The target is a bacterial glyoxalase.

Target sequence: MPNSSKSRTTHIPGNKCTATDTEDATPRISSIVETALYVNDLARALRFYGEALQLRRIDGDDRFVAFAAGAHHVLLLFLQGSSLEPVAINGSGTIPPHDAAGPAHIAFGIAPTDISWWRDRLRQHDVEIESEITWPRGGRSLFFRDPEQHLVELITPGVWEVY

Starting design, a 90-residue minibinder: SRRFRVYPGAAASLLEQDPETYAAWQEFHRQRRELLREARELRAAGEMTPEDREEFRRRAEAKRAVGREFNDRIDEAGAEGYRELRRRAQ

The predicted pose of the binder on its target:
């Protein structure tokens, strides 16, 4: 009876844990691509994110600025109250109205080896660190405020399961 | 390069130094939802005119100016709070 003892090798604990996503054709969201912050002073915010944080501007006008945040993500800065009307996209439809009020939160990823460099750069721009955390998984976070009181975080790998 | 004057605990410093201005800052956030709500309601009713759009633009710009004034007051409160902390540390 070779098949029974046999197949003892076939009942592998965790078989249902070995199923792969390639066998599941269900569409999934792949990422967060855009994040928006709202500001009262776009010029001051542009200098903070562009100069102090060295994000690269990739688009904008007098209503908003878009920064590349790494290779695949976009930070949008909107003048608060400048998007109360739908925006027509020729031949495609509209962007519905949007706005926000009060301080929000965003985190940017950095390499662990760059923590001291960022601490020094923030100091150079008179941006004081409000809190610093070493997380249980070993990751690090630096928390500070932008000129609008939004809570900004620089975070390393080792905080989240996925980062 | 330019200084941003963003101090830790600036909002808490404002609350301690000038609680009436802090409360006004919080109320200001609530008031912004009213402007967005009014615009959405007028549009949904089909009653938004070009003059209404211009009025909302003017009101939004005025709100941003007030927001910048709050930013300045928070910056000032943060600076004073930071100086006080440094004095106590010596």
């Amino acid at each position: 009876m070779p098949n029974s003892s046999k197949s003892r090798t076939t009942h592998i604990p965790g078989n249902k844990c070995t199923a792969t996503d390639t066998e599941d054709a269900t569409p999934r969201i792949s990422s967060i691509v855009e994040t928006a912050l709202y500001v009262n002073d776009l010029a001051r915010a542009l200098r903070f994110y562009g100069e102090a944080l060295q994000l690269r501007r990739i688009d904008g006008d007098d209503r908003f600025v878009a920064f590349a945040a790494g290779a695949h993500h976009v930070l949008l800065l909107f003048l608060q109250g400048s998007s109360l009307e739908p925006v027509a996209i020729n031949g495609s439809g509209t962007i519905p109205p949007h706005d926000a009020a009060g301080p929000a939160h965003i985190a940017f990823g950095i390499a662990p080896t760059d923590i001291s460099w960022w601490r020094d750069r923030l100091r150079q721009h008179d941006v004081e660190i409000e809190s610093e955390i070493t997380w249980p998984r070993g990751g690090r976070s630096l928390f500070f405020r932008d000129p609008e009181q939004h809570l900004v975080e620089l975070i390393t790998p080792g905080v989240w399961e996925v980062y | 390069s330019r200084r941003f004057r963003v101090y830790p605990g600036a909002a808490a410093s404002l609350l301690e130094q000038d609680p009436e201005t802090y409360a006004a800052w919080q109320e200001f956030h609530r008031q912004r939802r009213e402007l967005l709500r009014e615009a959405r309601e007028l549009r949904a009713a089909g009653e938004m005119t070009p003059e209404d759009r211009e009025e909302f633009r003017r009101r939004a710009e005025a709100k941003r100016a007030v927001g910048r004034e709050f930013n300045d007051r928070i910056d000032e409160a943060g600076a004073e709070g930071y100086r006080e902390l440094r004095r106590r540390a010596q």

The site was made mostly of target loops, with some helix and strand. The binder's N-terminal loop lay along target His125 to Glu130, beside Phe48, while its second and third helices covered target Asn40, Leu79 to Pro86, Asp99 to Pro103, Glu148 and Gln149.

All structures and binding effects here were computed, not measured. Each step edited the parent, the best design so far, and only edits that improved on it were carried forward.

## Step 1: K63E/R68F

Binder Lys63 grazed target Asn40, while Arg68 hydrogen-bonded to the Asn40 backbone and packed against Asn40 and Asp41. The edited binder was predicted to bind less strongly. Glu63 made no lasting contact and Phe68 touched only Asp41. A phenyl ring cannot donate the lost hydrogen bond, which may explain part of the decline.

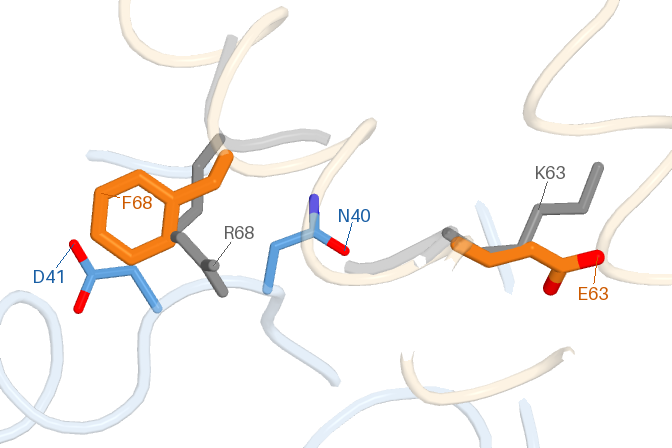
K63E/R68F near target Asn40 and Asp41, with old side chains gray, new ones orange and target residues blue. The close-ups each come from a single predicted structure, whose polar contacts are dashed; the text goes by what most predictions agree on, which may be fewer bonds.

## Step 2: S1D

Binder Ser1 had no stable contact with the target. The predicted outcome was essentially no change. Asp1 made none either, so the added charge probably had nothing to act on.

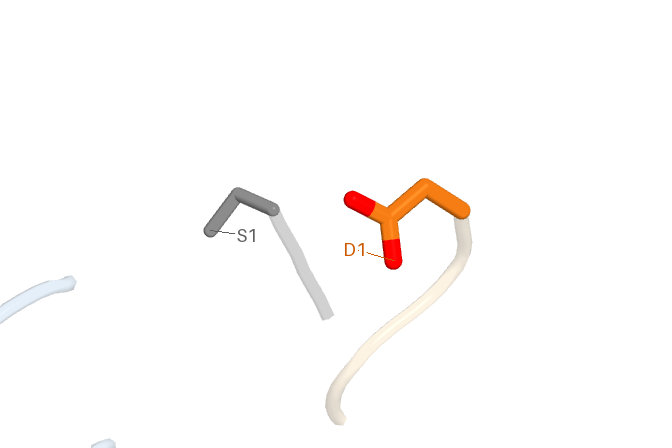
S1D, with the old binder overlaid on the new pose and no target residue near enough to draw.

## Step 3: A60H/R64T

Binder Ala60 sat against target Gly81; Arg64 packed on Leu79 and Gln80 and hydrogen-bonded to the Gln80 backbone. Together, the edits appeared to disfavor binding in the model. His60 added contact with target Leu84, but binder Leu35 lost it, and Thr64 touched only Asn40. Threonine was probably too short to replace arginine, though either edit could have been responsible.

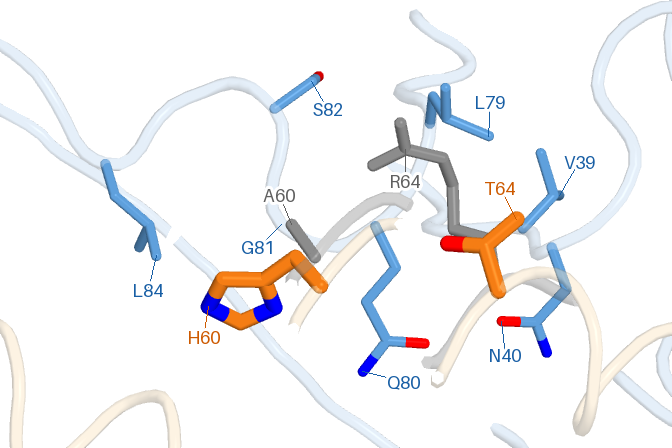
A60H/R64T beside target Asn40, Leu79, Gln80, Gly81 and Leu84.

## Step 4: F4L/R43M

Binder Phe4 lay against target Arg47, Phe48, Ala52, His125 and Val127. Arg43 formed a salt bridge with target Glu85 and a hydrogen bond to the Leu84 backbone. The variant was likely a poorer binder than the parent, by prediction. Leu4 kept only Arg47, Phe48 and Val127, and Met43 rested on Pro86 and Pro97 without polar bonds. Reduced packing, the lost charge pair or both could account for this.

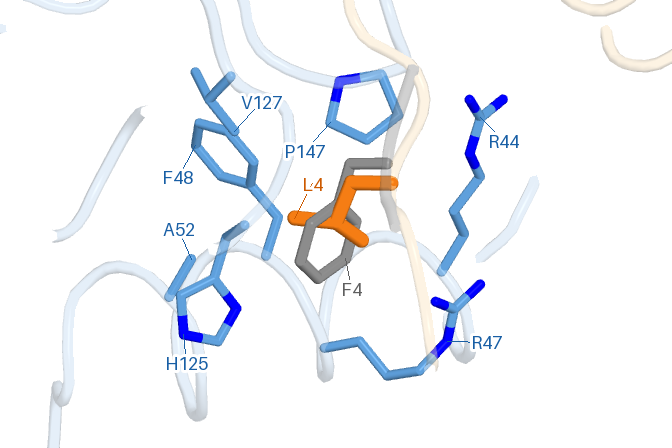
F4L among target Arg47, Phe48, Ala52, His125 and Val127.

## Step 5: G9N/N71L

Binder Gly9 brushed target Glu130, and Asn71 hydrogen-bonded to Glu148. Introducing the pair increased predicted affinity, and this design became the parent. Asn9 packed on Glu130 and made a backbone hydrogen bond to it, while Leu71 packed on Glu148. Binder Tyr82 also gained a hydrogen bond to target Glu128. A better-anchored loop or nonpolar packing at 71 may have helped; neither edit was tried alone.

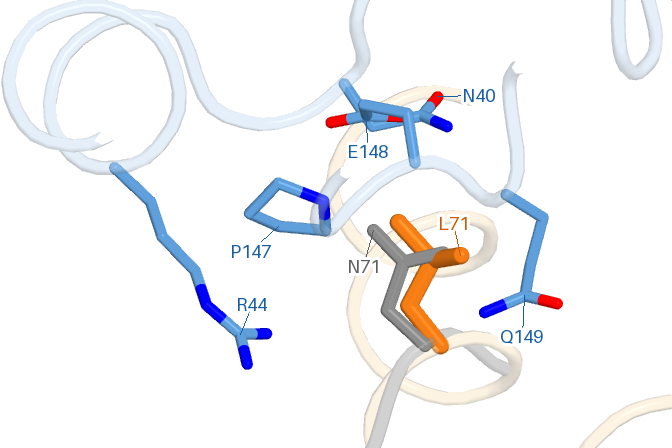
N71L near target Arg44, Pro147, Glu148 and Gln149.

## Step 6: R64K

Binder Arg64 packed on target Asn40 and Leu79 and bonded to the Gln80 backbone. With lysine, the modelled complex seemed far more loosely bound. Lys64 kept only Leu79, and neighboring binder Arg68 traded its hold on target Asn40 for a salt bridge with Asp41, close to the like-charged Arg44. Since the charge at 64 was preserved, arginine's reach and flat, hydrogen-bonding guanidinium group were probably what mattered.

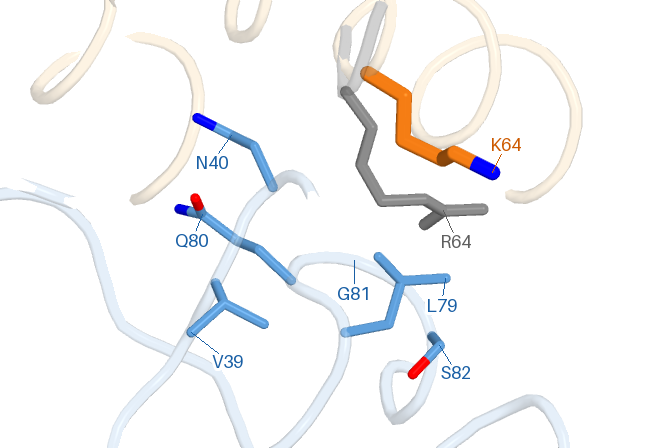
R64K beside target Asn40, Leu79 and Gln80.

## Step 7: R32K/R68L

Binder Arg32 hydrogen-bonded to target Asn40 and Gln80, and Arg68 to the Asn40 backbone. The edited binder was predicted to bind much less strongly. Lys32 kept the Gln80 bond and Leu68 still packed on Asn40 and Asp41, but neither bonded to Asn40. Losing both bonds to that residue plausibly explains the size of the drop.

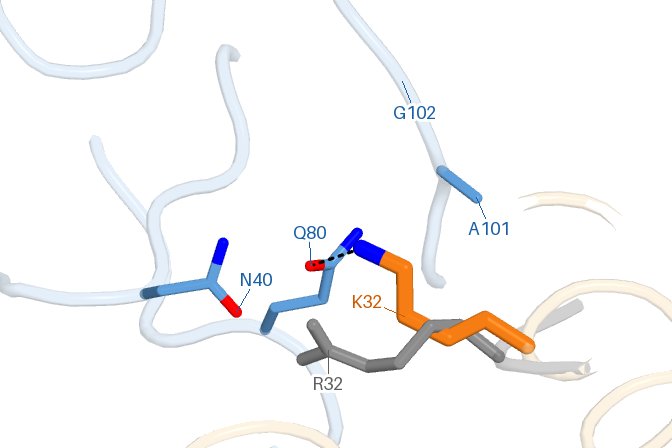
R32K near target Asn40, Gln80 and Ala101.

## Step 8: R32Q

Besides bonding to target Asn40 and Gln80, binder Arg32 packed on Gln80 and Ala101. The computed outcome for glutamine was an improvement, giving a new parent. Gln32 kept all these contacts and added a backbone hydrogen bond with Gln80. A shorter, neutral amide that both donates and accepts hydrogen bonds apparently suited the two target amides better.

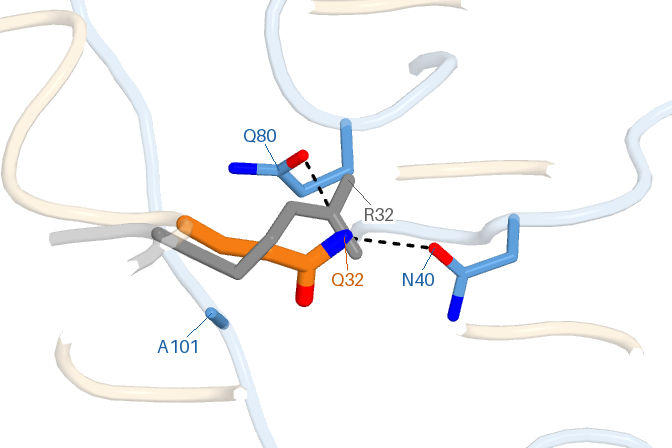
R32Q with target Asn40, Gln80 and Ala101.

## Step 9: R5A/L71V

Binder Arg5 paired backbone to backbone with target Asp126, and Leu71 packed on Glu148. In the model, these edits appeared to disfavor binding. Ala5 only skimmed Asp126, and Val71 only skimmed Arg44, Pro147 and Glu148. Valine may have been too short to pack well, though the lost backbone bond could also have counted.

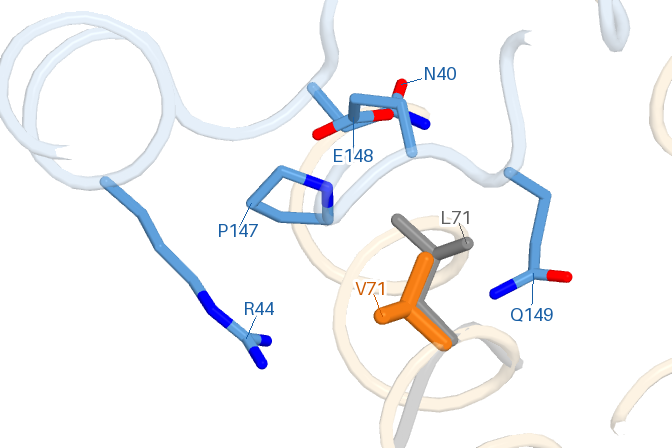
L71V near target Arg44, Pro147 and Glu148.

## Step 10: V6K

Binder Val6 packed on target Val127 and Arg145, and its backbone bonded to those of Asp126 and Glu128. The lysine variant was predicted to be a poorer binder than the parent. Lys6 held no stable contact, and binder Phe4 lost its packing on target Arg47. A charged side chain probably fitted badly in this partly nonpolar spot beside Arg145, loosening the loop.

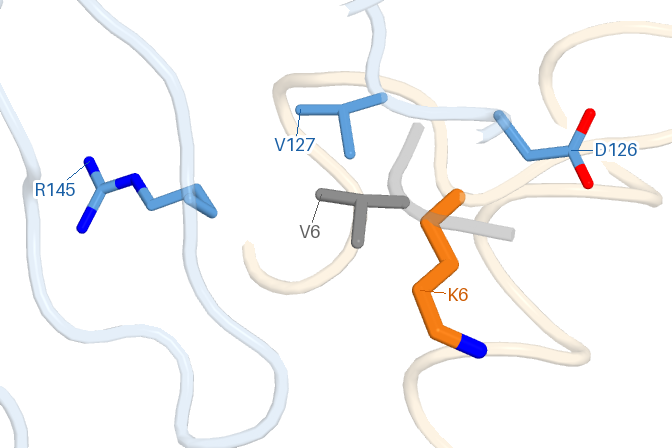
V6K near target Asp126, Val127 and Arg145.

## Step 11: I74T

Binder Ile74 packed on target Gln149. Introducing threonine decreased predicted affinity. Thr74 still touched Gln149, so the local contacts offer little explanation. The smaller, polar side chain may have packed less well, and some contacts shifted in the binder's N-terminal loop.

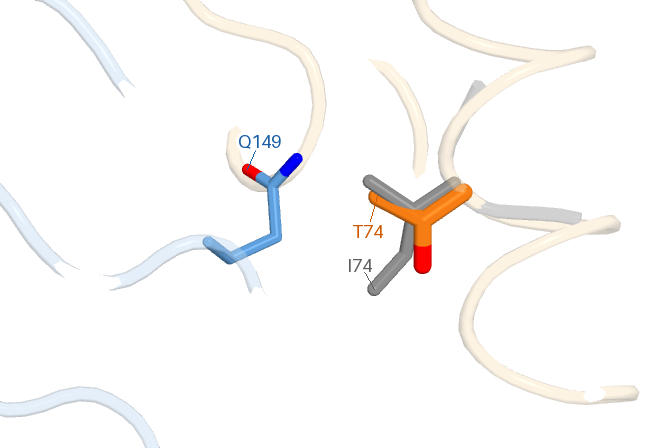
I74T against target Gln149.

## Step 12: R5E

Binder Arg5 held target Asp126 through its backbone. With glutamate, the modelled complex seemed about as tightly bound, and the parent stayed. Glu5 kept the same bond despite the reversed charge. This suggests that the main chain did the work here, and points tentatively to L71V in step 9.

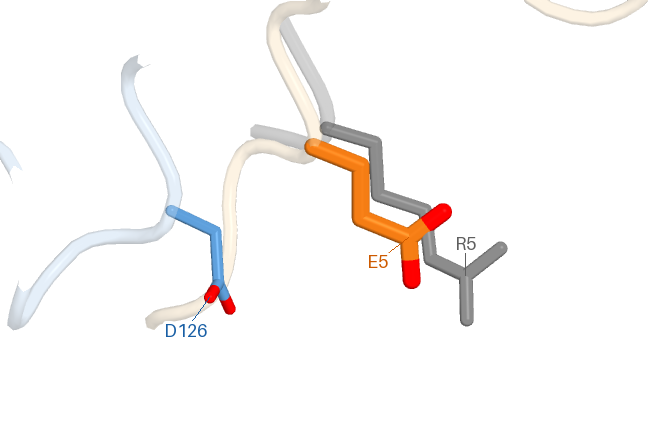
R5E beside target Asp126.

## Step 13: R3N/V6R

Binder Arg3 formed a salt bridge with target Glu51 and packed on His125, while Val6 lay on Val127 and Arg145. The edited binder was predicted to bind less strongly. Neither new residue kept a stable contact, the pose shifted, and binder Phe4 left target Arg47 and Phe48. As in step 10, a long cation at 6 probably unseated the loop, though the lost salt bridge may have contributed.

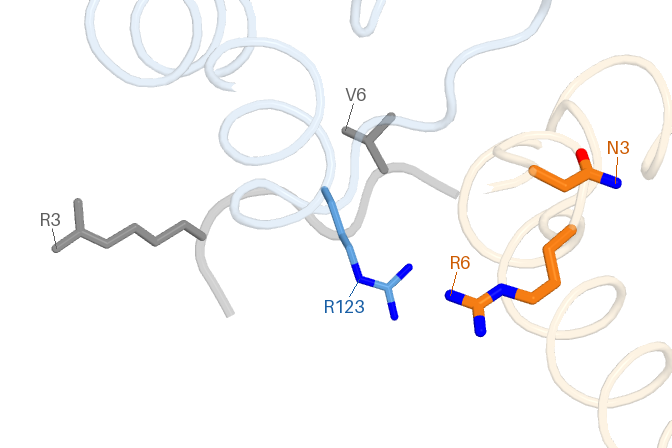
R3N/V6R, with the old binder overlaid on the new pose and target Arg123 drawn.

## Step 14: P8R/H29Y

Binder Pro8 packed on target Glu128 and Glu130, and His29 on Ala101 and Gly102. The computed outcome was a decline. Arg8 added a backbone hydrogen bond to Glu128 and Tyr29 reached Pro103, yet binder Arg3 and Phe4 lost contact with target His125 and Val127, respectively. Proline's rigidity may have helped position the loop, but the two edits were not separated.

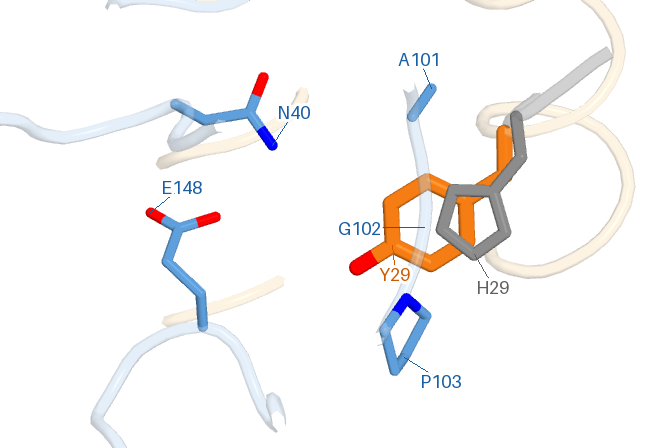
H29Y near target Ala101, Gly102 and Pro103.

## Step 15: R53Y

Binder Arg53 formed a salt bridge with target Glu85. Taken on its own, R53Y appeared to disfavor binding in the model. Tyr53 packed on Leu84, Glu85 and Pro86, but the broader contact apparently did not make up for the charge pair.

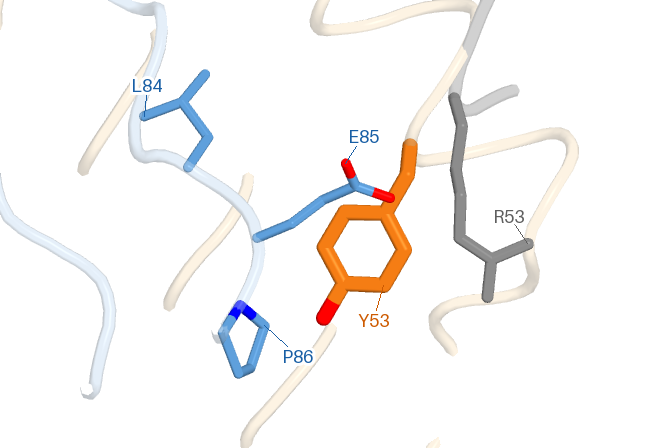
R53Y against target Leu84, Glu85 and Pro86.

## Step 16: V6I

Binder Val6 packed on target Val127 and Arg145, with backbone bonds to Asp126 and Glu128. The isoleucine variant was predicted to be a better binder and replaced the parent. Ile6 kept those contacts and also reached Phe48, Asp146 and Pro147. One extra carbon probably filled the space more fully while preserving valine's branched, nonpolar character.

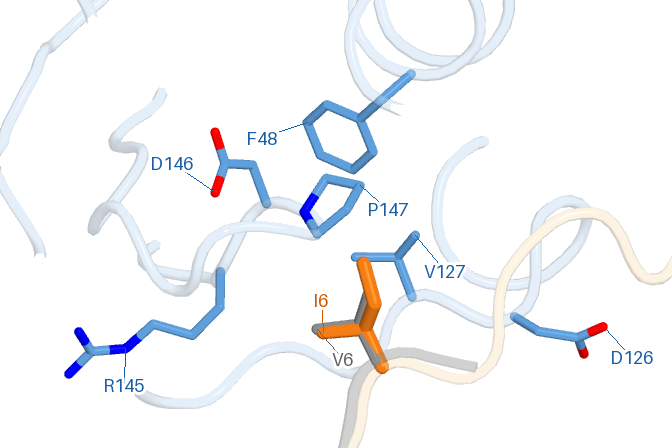
V6I among target Phe48, Val127, Arg145, Asp146 and Pro147.

## Step 17: L36S

Binder Leu36 packed on target Leu84, Pro97, His98 and Asp99. Introducing serine left predicted affinity about unchanged, and the edit was not kept. Ser36 touched only Asp99, while binder Ala39 picked up Leu84. Either that compensated, or the leucine's packing had contributed little.

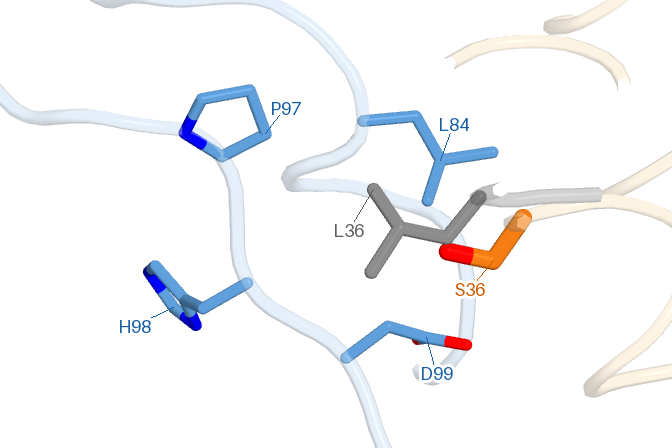
L36S near target Leu84, Pro97, His98 and Asp99.

## Step 18: W25L/A60H

Binder Trp25 packed on target Pro103 and Gln149, and Ala60 on Gly81. With these edits, the modelled complex seemed far more loosely bound. Leu25 made no lasting contact, binder His29 and Arg33 lost their hold on target Ala101, and His60 again reached Leu84. Losing the large indole ring is a plausible cause, but A60H appeared in both this pair and step 3 and may share the blame.

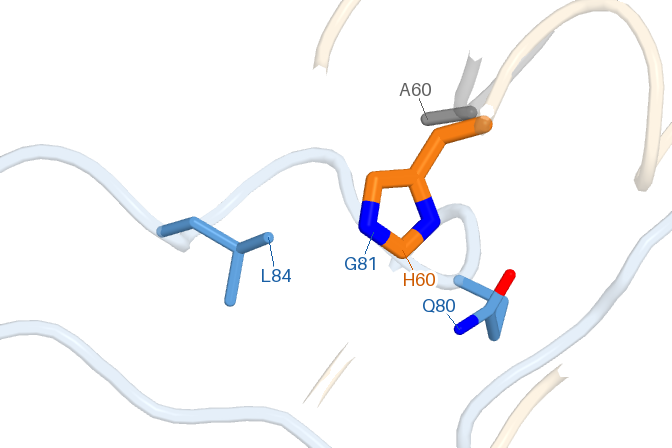
A60H beside target Gln80, Gly81 and Leu84.

## The resulting design

The best design came from step 16 and carried V6I/G9N/R32Q/N71L. It was predicted to bind far better than the start, with a confidently modelled interface.

Final sequence: SRRFRIYPNAAASLLEQDPETYAAWQEFHRQQRELLREARELRAAGEMTPEDREEFRRRAEAKRAVGREFLDRIDEAGAEGYRELRRRAQ

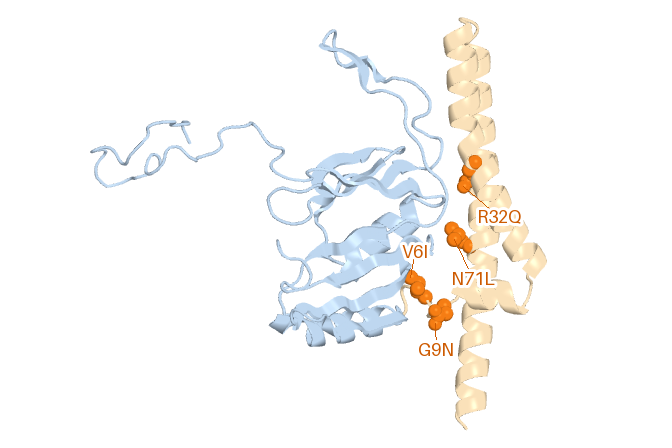
The final complex, with the target pale blue, the binder pale orange and side chains that differ from the start as orange spheres.

## What the target wants

The predictions favored a binder loop paired with the backbone of target His125 to Glu128, with a branched nonpolar residue at 6, isoleucine over valine. Around target Asn40 and Gln80 they favored hydrogen bonding from Gln32 and Arg64. They also preferred Arg53 opposite target Glu85 and Ile74 against Gln149.

Support for binder Phe4, Asn9, Trp25, Arg43, Arg68 and Leu71 came only from paired edits. It pointed to aromatic packing at 4 and 25, arginine's polar bonds at 43 and 68, and leucine's reach at 71. Binder positions 1, 5 and 36 each tolerated a very different side chain.

The predictions argued against long cations at 6, lysine at 64, a small polar residue at 74, and trading the arginines' hydrogen bonds or salt bridges for packing alone.